Side-chain changes in an antibody Fv against a methyltransferase

The target was the constitutive methylated-DNA--protein-cysteine methyltransferase from Bacteroidota.

Target sequence: MSNDLSSLYLKVWELTAQVPYGRVTTYGAIANAIGSKSSARFVGIALAHCYLAPFYVPAHRVVNRNGLLTGRHHFPGNQMQELLENEGIIVTDNQVKKFKELFWQDWNERQCK

Starting Fv, numbered sequentially along each chain: VH: QVQLVQSGAEVKKPGSSVKVSCKASGGNFKDAYIHWVRQAPGQGLEWMGGIILLIEYADYNQRFKGRVTITADESTSTAYMELSSLRSEDTAVYYCARHKRGGDTGTFESYWGQGTLVTVSS VL: DIVMTQTPLSLSVTPGQPASISCRSSQSLLQSIGLTFLHWYLQKPGQSPQLLIYFASNRASGVPDRFSGSGSGTDFTLKISRVEAEDVGVYYCMQDVQWPLTFGQGTKLEIK

Structure prediction before any mutation:
Amino acid sequence: MSNDLSSLYLKVWELTAQVPYGRVTTYGAIANAIGSKSSARFVGIALAHCYLAPFYVPAHRVVNRNGLLTGRHHFPGNQMQELLENEGIIVTDNQVKKFKELFWQDWNERQCK
Amino acid sequence: QVQLVQSGAEVKKPGSSVKVSCKASGGNFKDAYIHWVRQAPGQGLEWMGGIILLIEYADYNQRFKGRVTITADESTSTAYMELSSLRSEDTAVYYCARHKRGGDTGTFESYWGQGTLVTVSS
Amino acid sequence: DIVMTQTPLSLSVTPGQPASISCRSSQSLLQSIGLTFLHWYLQKPGQSPQLLIYFASNRASGVPDRFSGSGSGTDFTLKISRVEAEDVGVYYCMQDVQWPLTFGQGTKLEIK
């Protein structure tokens, strides 16, 4: 395993951990924040292994560009939707309601919260 | 069933190094952590560091100030912990432990090796 | 680092009587998903630690139902409803929120 690959896994997990309660982001937004927009698929792979991160990673807050819960198969039953609903996010037909309002990508704000 | 078998007891002189092995069997080697925890005689448990096997990423307790190195060899399903610049206070039983969290799922597994006594004396 | 504090450090119990062990963390172990990243281990004499309770309240496989865990946030309790001779050993709480992983000091349980 090269240091480049391990640092990409950790960066995905770190960026995801910064997504606020009650907000969502996308695989593409995380890839773009790393500086590799074409690697949205890698973000999905890394999040499938987030249970290995040395800190908590709220993977349920990451959806596709249309707000669809495409990563739900990595959660038992309907737990991805339940986790989002516990945060006040409404999910209908595996899609986040009011997605554009809940979409977050403000990784440049270290001191804001 | 996951089992962890560690290398045998060692007697070391101050200033030397020790490398303890931890061979895993059962389960998928790469889908877990290996942690190293030590216990001095009559004392509690102290985390030394861990390795994320999938990506071979290791990190350490700052109390050891770069004296500890954790590695793994997937081909032999074995993790290693090396402690350098040994002191008498490093006399302890050293455990490896395999931990697996289920991300957000609420599951947790924890399996421990038998321990390896390292004695540091002049 | 998250500091874990156990009380008491030693406990002597008559067989058949209950026992209770407290663990306090220096910061909340409750995560936004409702899971509390606190685990309990038992180390029997001469043995490696073994998982007893995970995520504050779930018994590990093979653990008798006389063991129960409770708490969220920073205050946690392990209870044994009826202590048996096989329960002798040292009990540790551990947080799994972040590295470095940290343990309580341990509570030695003995039979009177």

All structures and outcomes here came from computation, not from experiment.

The first step was heavy-chain G103K, and the modelled complex seemed more tightly bound than the start. Glycine had only grazed target Y51, whereas lysine packed against it, plausibly because its long hydrocarbon stem can lie along a ring. Several contacts shifted elsewhere, with light-chain F37 now meeting target Y56. This variant became the current lead.

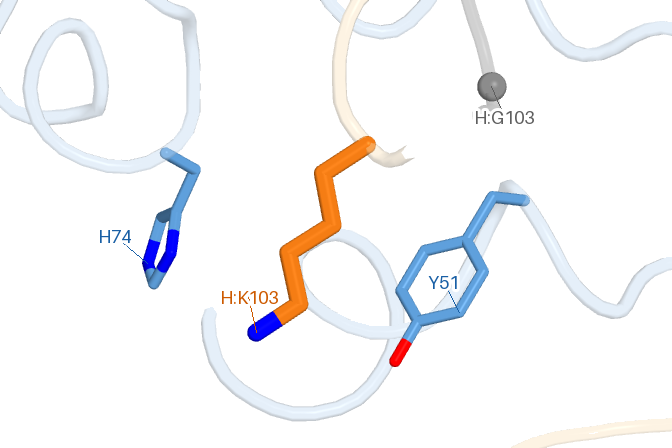
Heavy-chain G103K near target Y51 and H74, with the old residue in gray, the new one in orange and the target in blue. Throughout, dashed lines are the polar contacts of just the one model drawn; the text goes by what most predictions agree on, which may be fewer bonds.

Next came light-chain Q31F, predicted to bind more weakly than the current lead. Both glutamine and phenylalanine rested against target Y56, so the contacts did not explain the loss. Glutamine stayed.

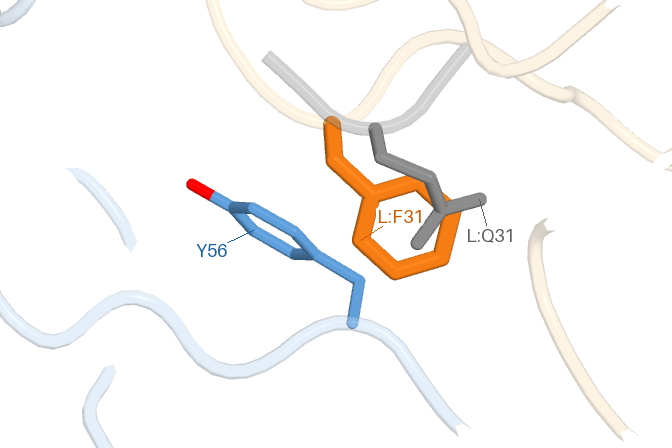
Light-chain Q31F beside target Y56.

For heavy-chain I52L and I55L together, the computed outcome was strongly negative for binding. At position 52, isoleucine had packed against target L52 and P54, but leucine only brushed the former. At position 55, leucine gained a backbone hydrogen bond to target S6 but lost target Y9. The pose also shifted, separating heavy-chain D31 from target Y51. Leucine is the same size as isoleucine but branches farther out, so shape probably mattered at one or both sites. Neither change was kept.

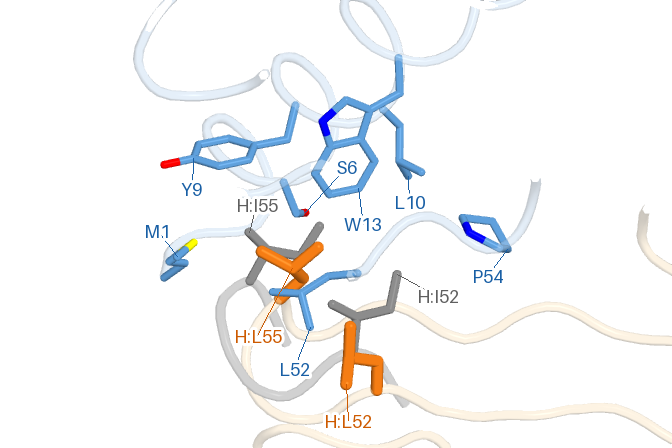
Heavy-chain I52L and I55L among target S6, Y9, W13, L52 and P54.

With light-chain F37Y, the modelled complex seemed about as tightly bound as the current lead. Tyrosine touched target Y56 more lightly than phenylalanine had, and its hydroxyl found no hydrogen-bond partner on the target. The lead was unchanged.

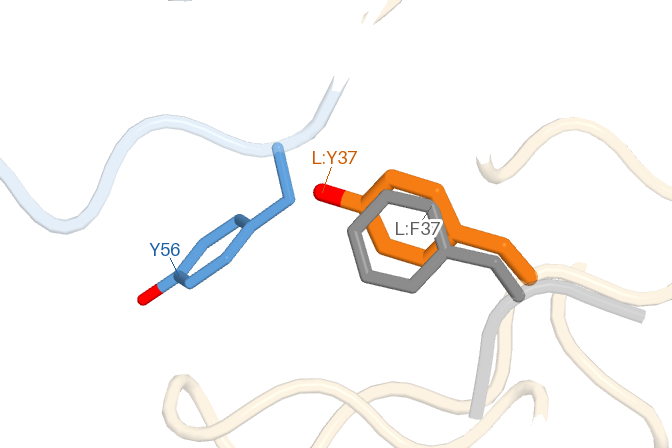
Light-chain F37Y beside target Y56.

The light-chain I33N variant was predicted to bind far more strongly than the current lead. Isoleucine had leaned on target N86. Asparagine instead packed against target Y56 and made a backbone hydrogen bond to it, while neighboring light-chain S32 gained hydrogen bonds to target Y56 and R61. The polar residue apparently let the loop settle where it could form these bonds. The change was carried forward.

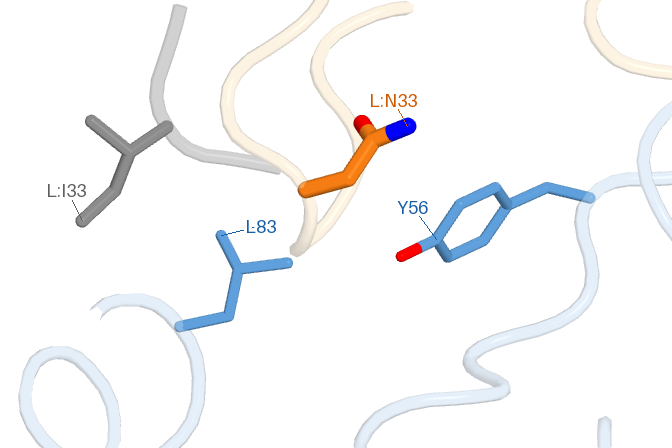
Light-chain I33N with target Y56 and L83.

For light-chain W99Y, the computed effect on binding was sharply negative. Tyrosine still lay against target P54, but the backbone-to-backbone hydrogen bond with that proline disappeared. So did the packing of heavy-chain I52, light-chain Q98 and light-chain F37 against target P54, F55 and Y56, respectively. The larger tryptophan ring may have held this whole stretch in register, and it was retained.

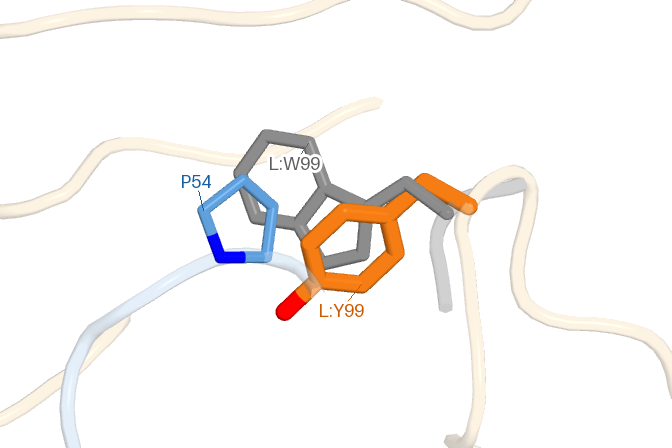
Light-chain W99Y beside target P54.

With heavy-chain I55F and R101L, the complex was predicted to be much more loosely bound. In the current lead, heavy-chain I55 fitted against S6, Y9 and W13 on one face of a target helix, and heavy-chain R101 hydrogen-bonded to the backbone of target Y51 and A53. The variant could not be placed reliably, so its contacts were unknown. Phenylalanine may have crowded the helix, and a leucine side chain cannot donate hydrogen bonds. Both changes were dropped.

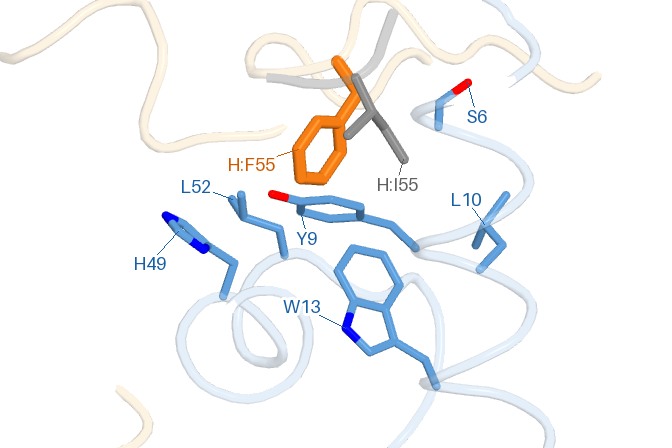
Heavy-chain I55F with target S6, Y9, L10, W13, H49 and L52.

The heavy-chain D104Y variant was expected to bind on par with the current lead. Aspartate had packed against target P76, and tyrosine reached target H74 and F75 as well. The wider contact brought no clear benefit, so the change was not adopted.

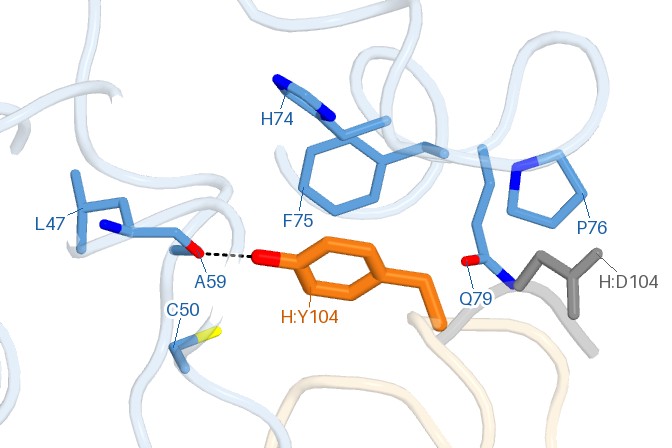
Heavy-chain D104Y near target H74, F75 and P76.

The computed outcome of heavy-chain D31M was flat for binding. Aspartate had hydrogen-bonded to target Y51 and rested against it, whereas methionine lay against target H49. One interaction seemingly paid for the other, and aspartate remained.

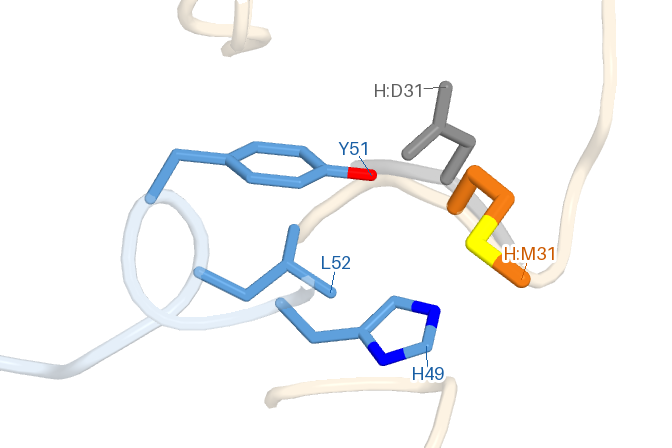
Heavy-chain D31M with target H49, Y51 and L52.

With heavy-chain I55G and light-chain V97Y, the modelled complex seemed far more loosely bound, and no trustworthy pose emerged. Glycine removed the side chain that had sat against target S6, Y9 and W13. Light-chain V97 had shared a backbone hydrogen bond with target Y56, which a bulky tyrosine might have disturbed. Either change could have been responsible, and neither was kept.

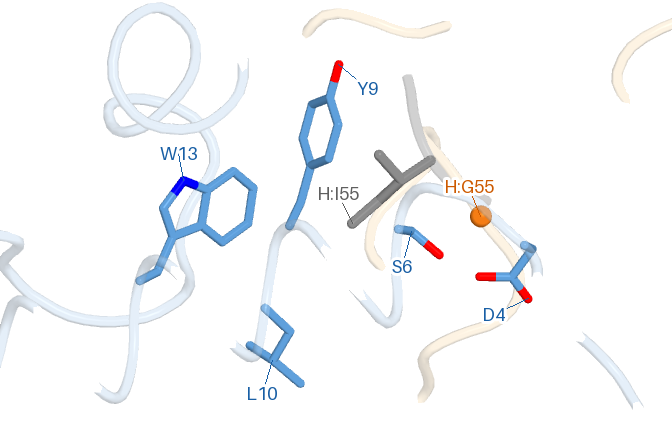
Heavy-chain I55G with target D4, S6, Y9, L10 and W13.

The light-chain F37T variant was predicted to bind much more weakly than the current lead. Phenylalanine had packed against target Y56, but threonine made no lasting contact. Light-chain V97 also lost its backbone bond to target Y56, and light-chain Q98 came off target F55. A ring here probably supported the neighboring loop as well as meeting the target. The change was discarded.

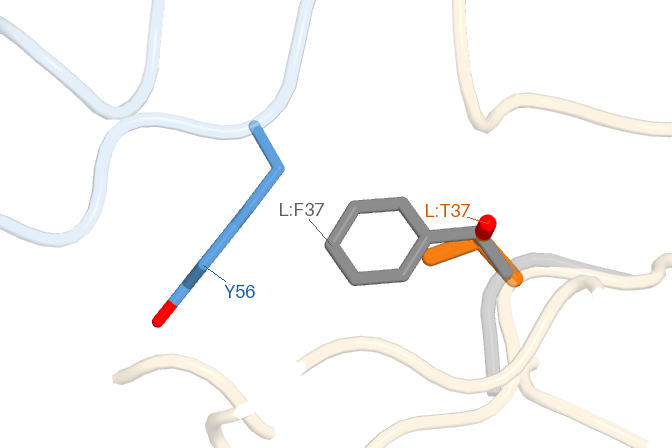
Light-chain F37T beside target Y56.

The next step paired heavy-chain E56Y with light-chain F37Y, and the computed outcome was positive for binding. Heavy-chain position 56 had no consistent target contact before or after, and light-chain Y37 packed against target Y56 as phenylalanine had, leaving the gain unexplained. F37Y alone had been neutral, but in an earlier lead, so neither change could be credited with certainty. Both entered the current lead.

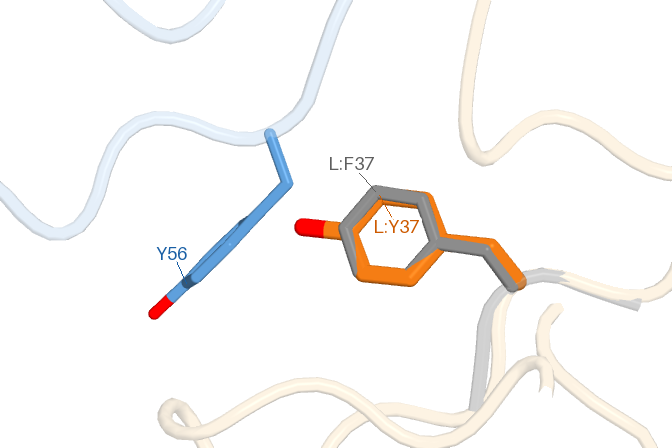
Light-chain F37Y, from the paired change, beside target Y56.

With heavy-chain A32Y and light-chain S32R, the complex was predicted to be far less tightly bound, and its arrangement was too uncertain to read. The alanine had only skimmed target L52, while the serine had hydrogen-bonded to target Y56 and R61. Both replacements added bulk, and arginine would also have brought a positive charge near that of target R61. The pair was set aside.

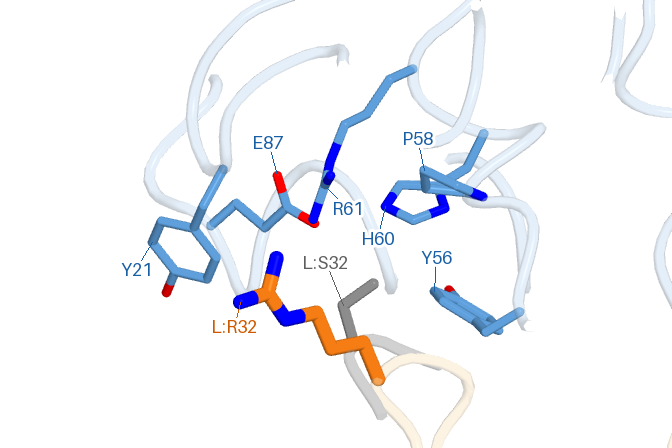
Light-chain S32R with target Y21, Y56, R61 and E87.

The variant with heavy-chain Y33L and light-chain S32M was expected to show much weaker binding than the current lead. Leucine packed against target L52, which tyrosine had only grazed. Methionine met target Y21 but gave up serine's hydrogen bonds to target Y56 and R61, and light-chain Y37, V97 and Q98 lost their hold on the target's F55–Y56 segment. That pattern pointed toward the serine replacement, although it was not tested alone. Neither change was retained.

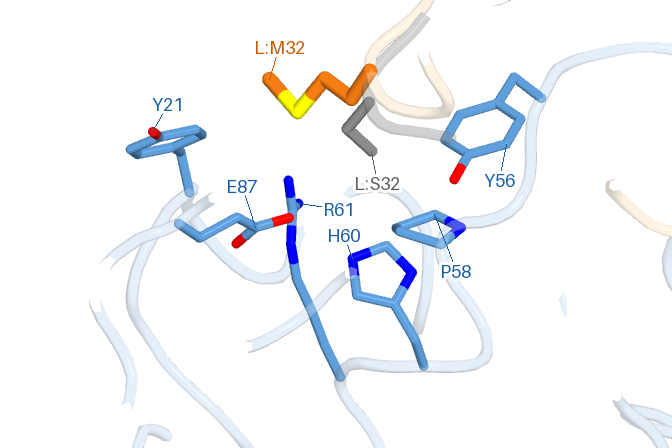
Light-chain S32M with target Y21, Y56, R61 and E87.

For heavy-chain Y33T and D104F, the computed outcome was favorable for binding. Threonine, like the tyrosine before it, only brushed target L52. Aspartate had made glancing contact with target H74 and P76, whereas phenylalanine packed against target A48, C50, H74 and F75. A nonpolar ring plausibly suited this patch, but tyrosine there had been neutral in an earlier lead, so the missing hydroxyl, the accompanying Y33T or the newer background may have mattered. Both changes were kept.

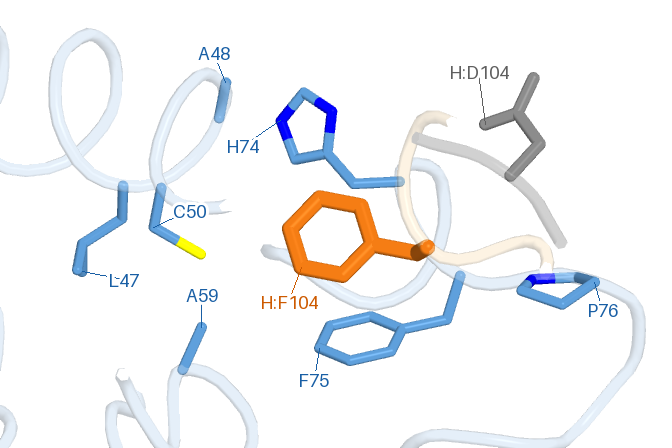
Heavy-chain D104F among target A48, C50, H74, F75 and P76.

That variant was the best overall, predicted to bind far more strongly than the start. It carried heavy-chain Y33T, E56Y, G103K and D104F, with light-chain I33N and F37Y.

Final Fv: VH: QVQLVQSGAEVKKPGSSVKVSCKASGGNFKDATIHWVRQAPGQGLEWMGGIILLIYYADYNQRFKGRVTITADESTSTAYMELSSLRSEDTAVYYCARHKRGKFTGTFESYWGQGTLVTVSS VL: DIVMTQTPLSLSVTPGQPASISCRSSQSLLQSNGLTYLHWYLQKPGQSPQLLIYFASNRASGVPDRFSGSGSGTDFTLKISRVEAEDVGVYYCMQDVQWPLTFGQGTKLEIK

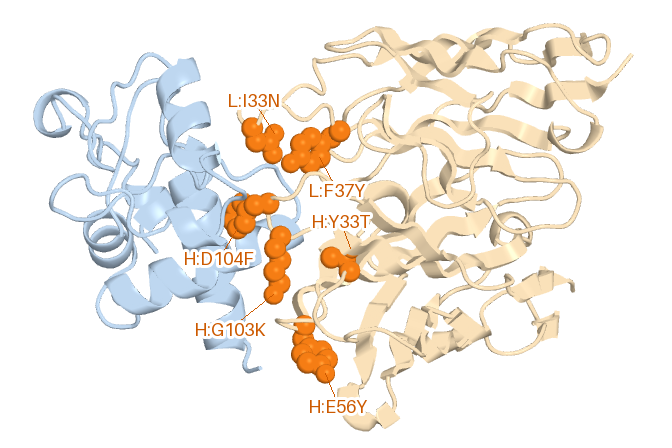
The whole final complex, with the target in pale blue, the binder in pale orange and side chains that differ from the start as orange spheres.

Taken together, the predictions favored a light chain fitted closely to the target loop from P54 to Y56. That meant glutamine at light-chain 31, a small hydrogen-bonding serine at 32, asparagine at 33 and an aromatic ring at 37, with light-chain V97 and W99 supplying backbone hydrogen bonds.

On the heavy chain, they favored isoleucines at 52 and 55 against the surface around target W13 and L52, and lysine at 103 against target Y51. The best design also kept heavy-chain R101 bonded to the target backbone and placed heavy-chain F104 by target F75, although neither contribution was isolated.

The predictions disfavored phenylalanine at light-chain 31, losing the ring at light-chain 37 and shrinking the ring at light-chain 99. Every paired change that enlarged light-chain S32 or replaced heavy-chain I55 also fared far worse. Extra contact alone did not ensure a gain, and the largest predicted improvement came with new hydrogen bonds around target Y56.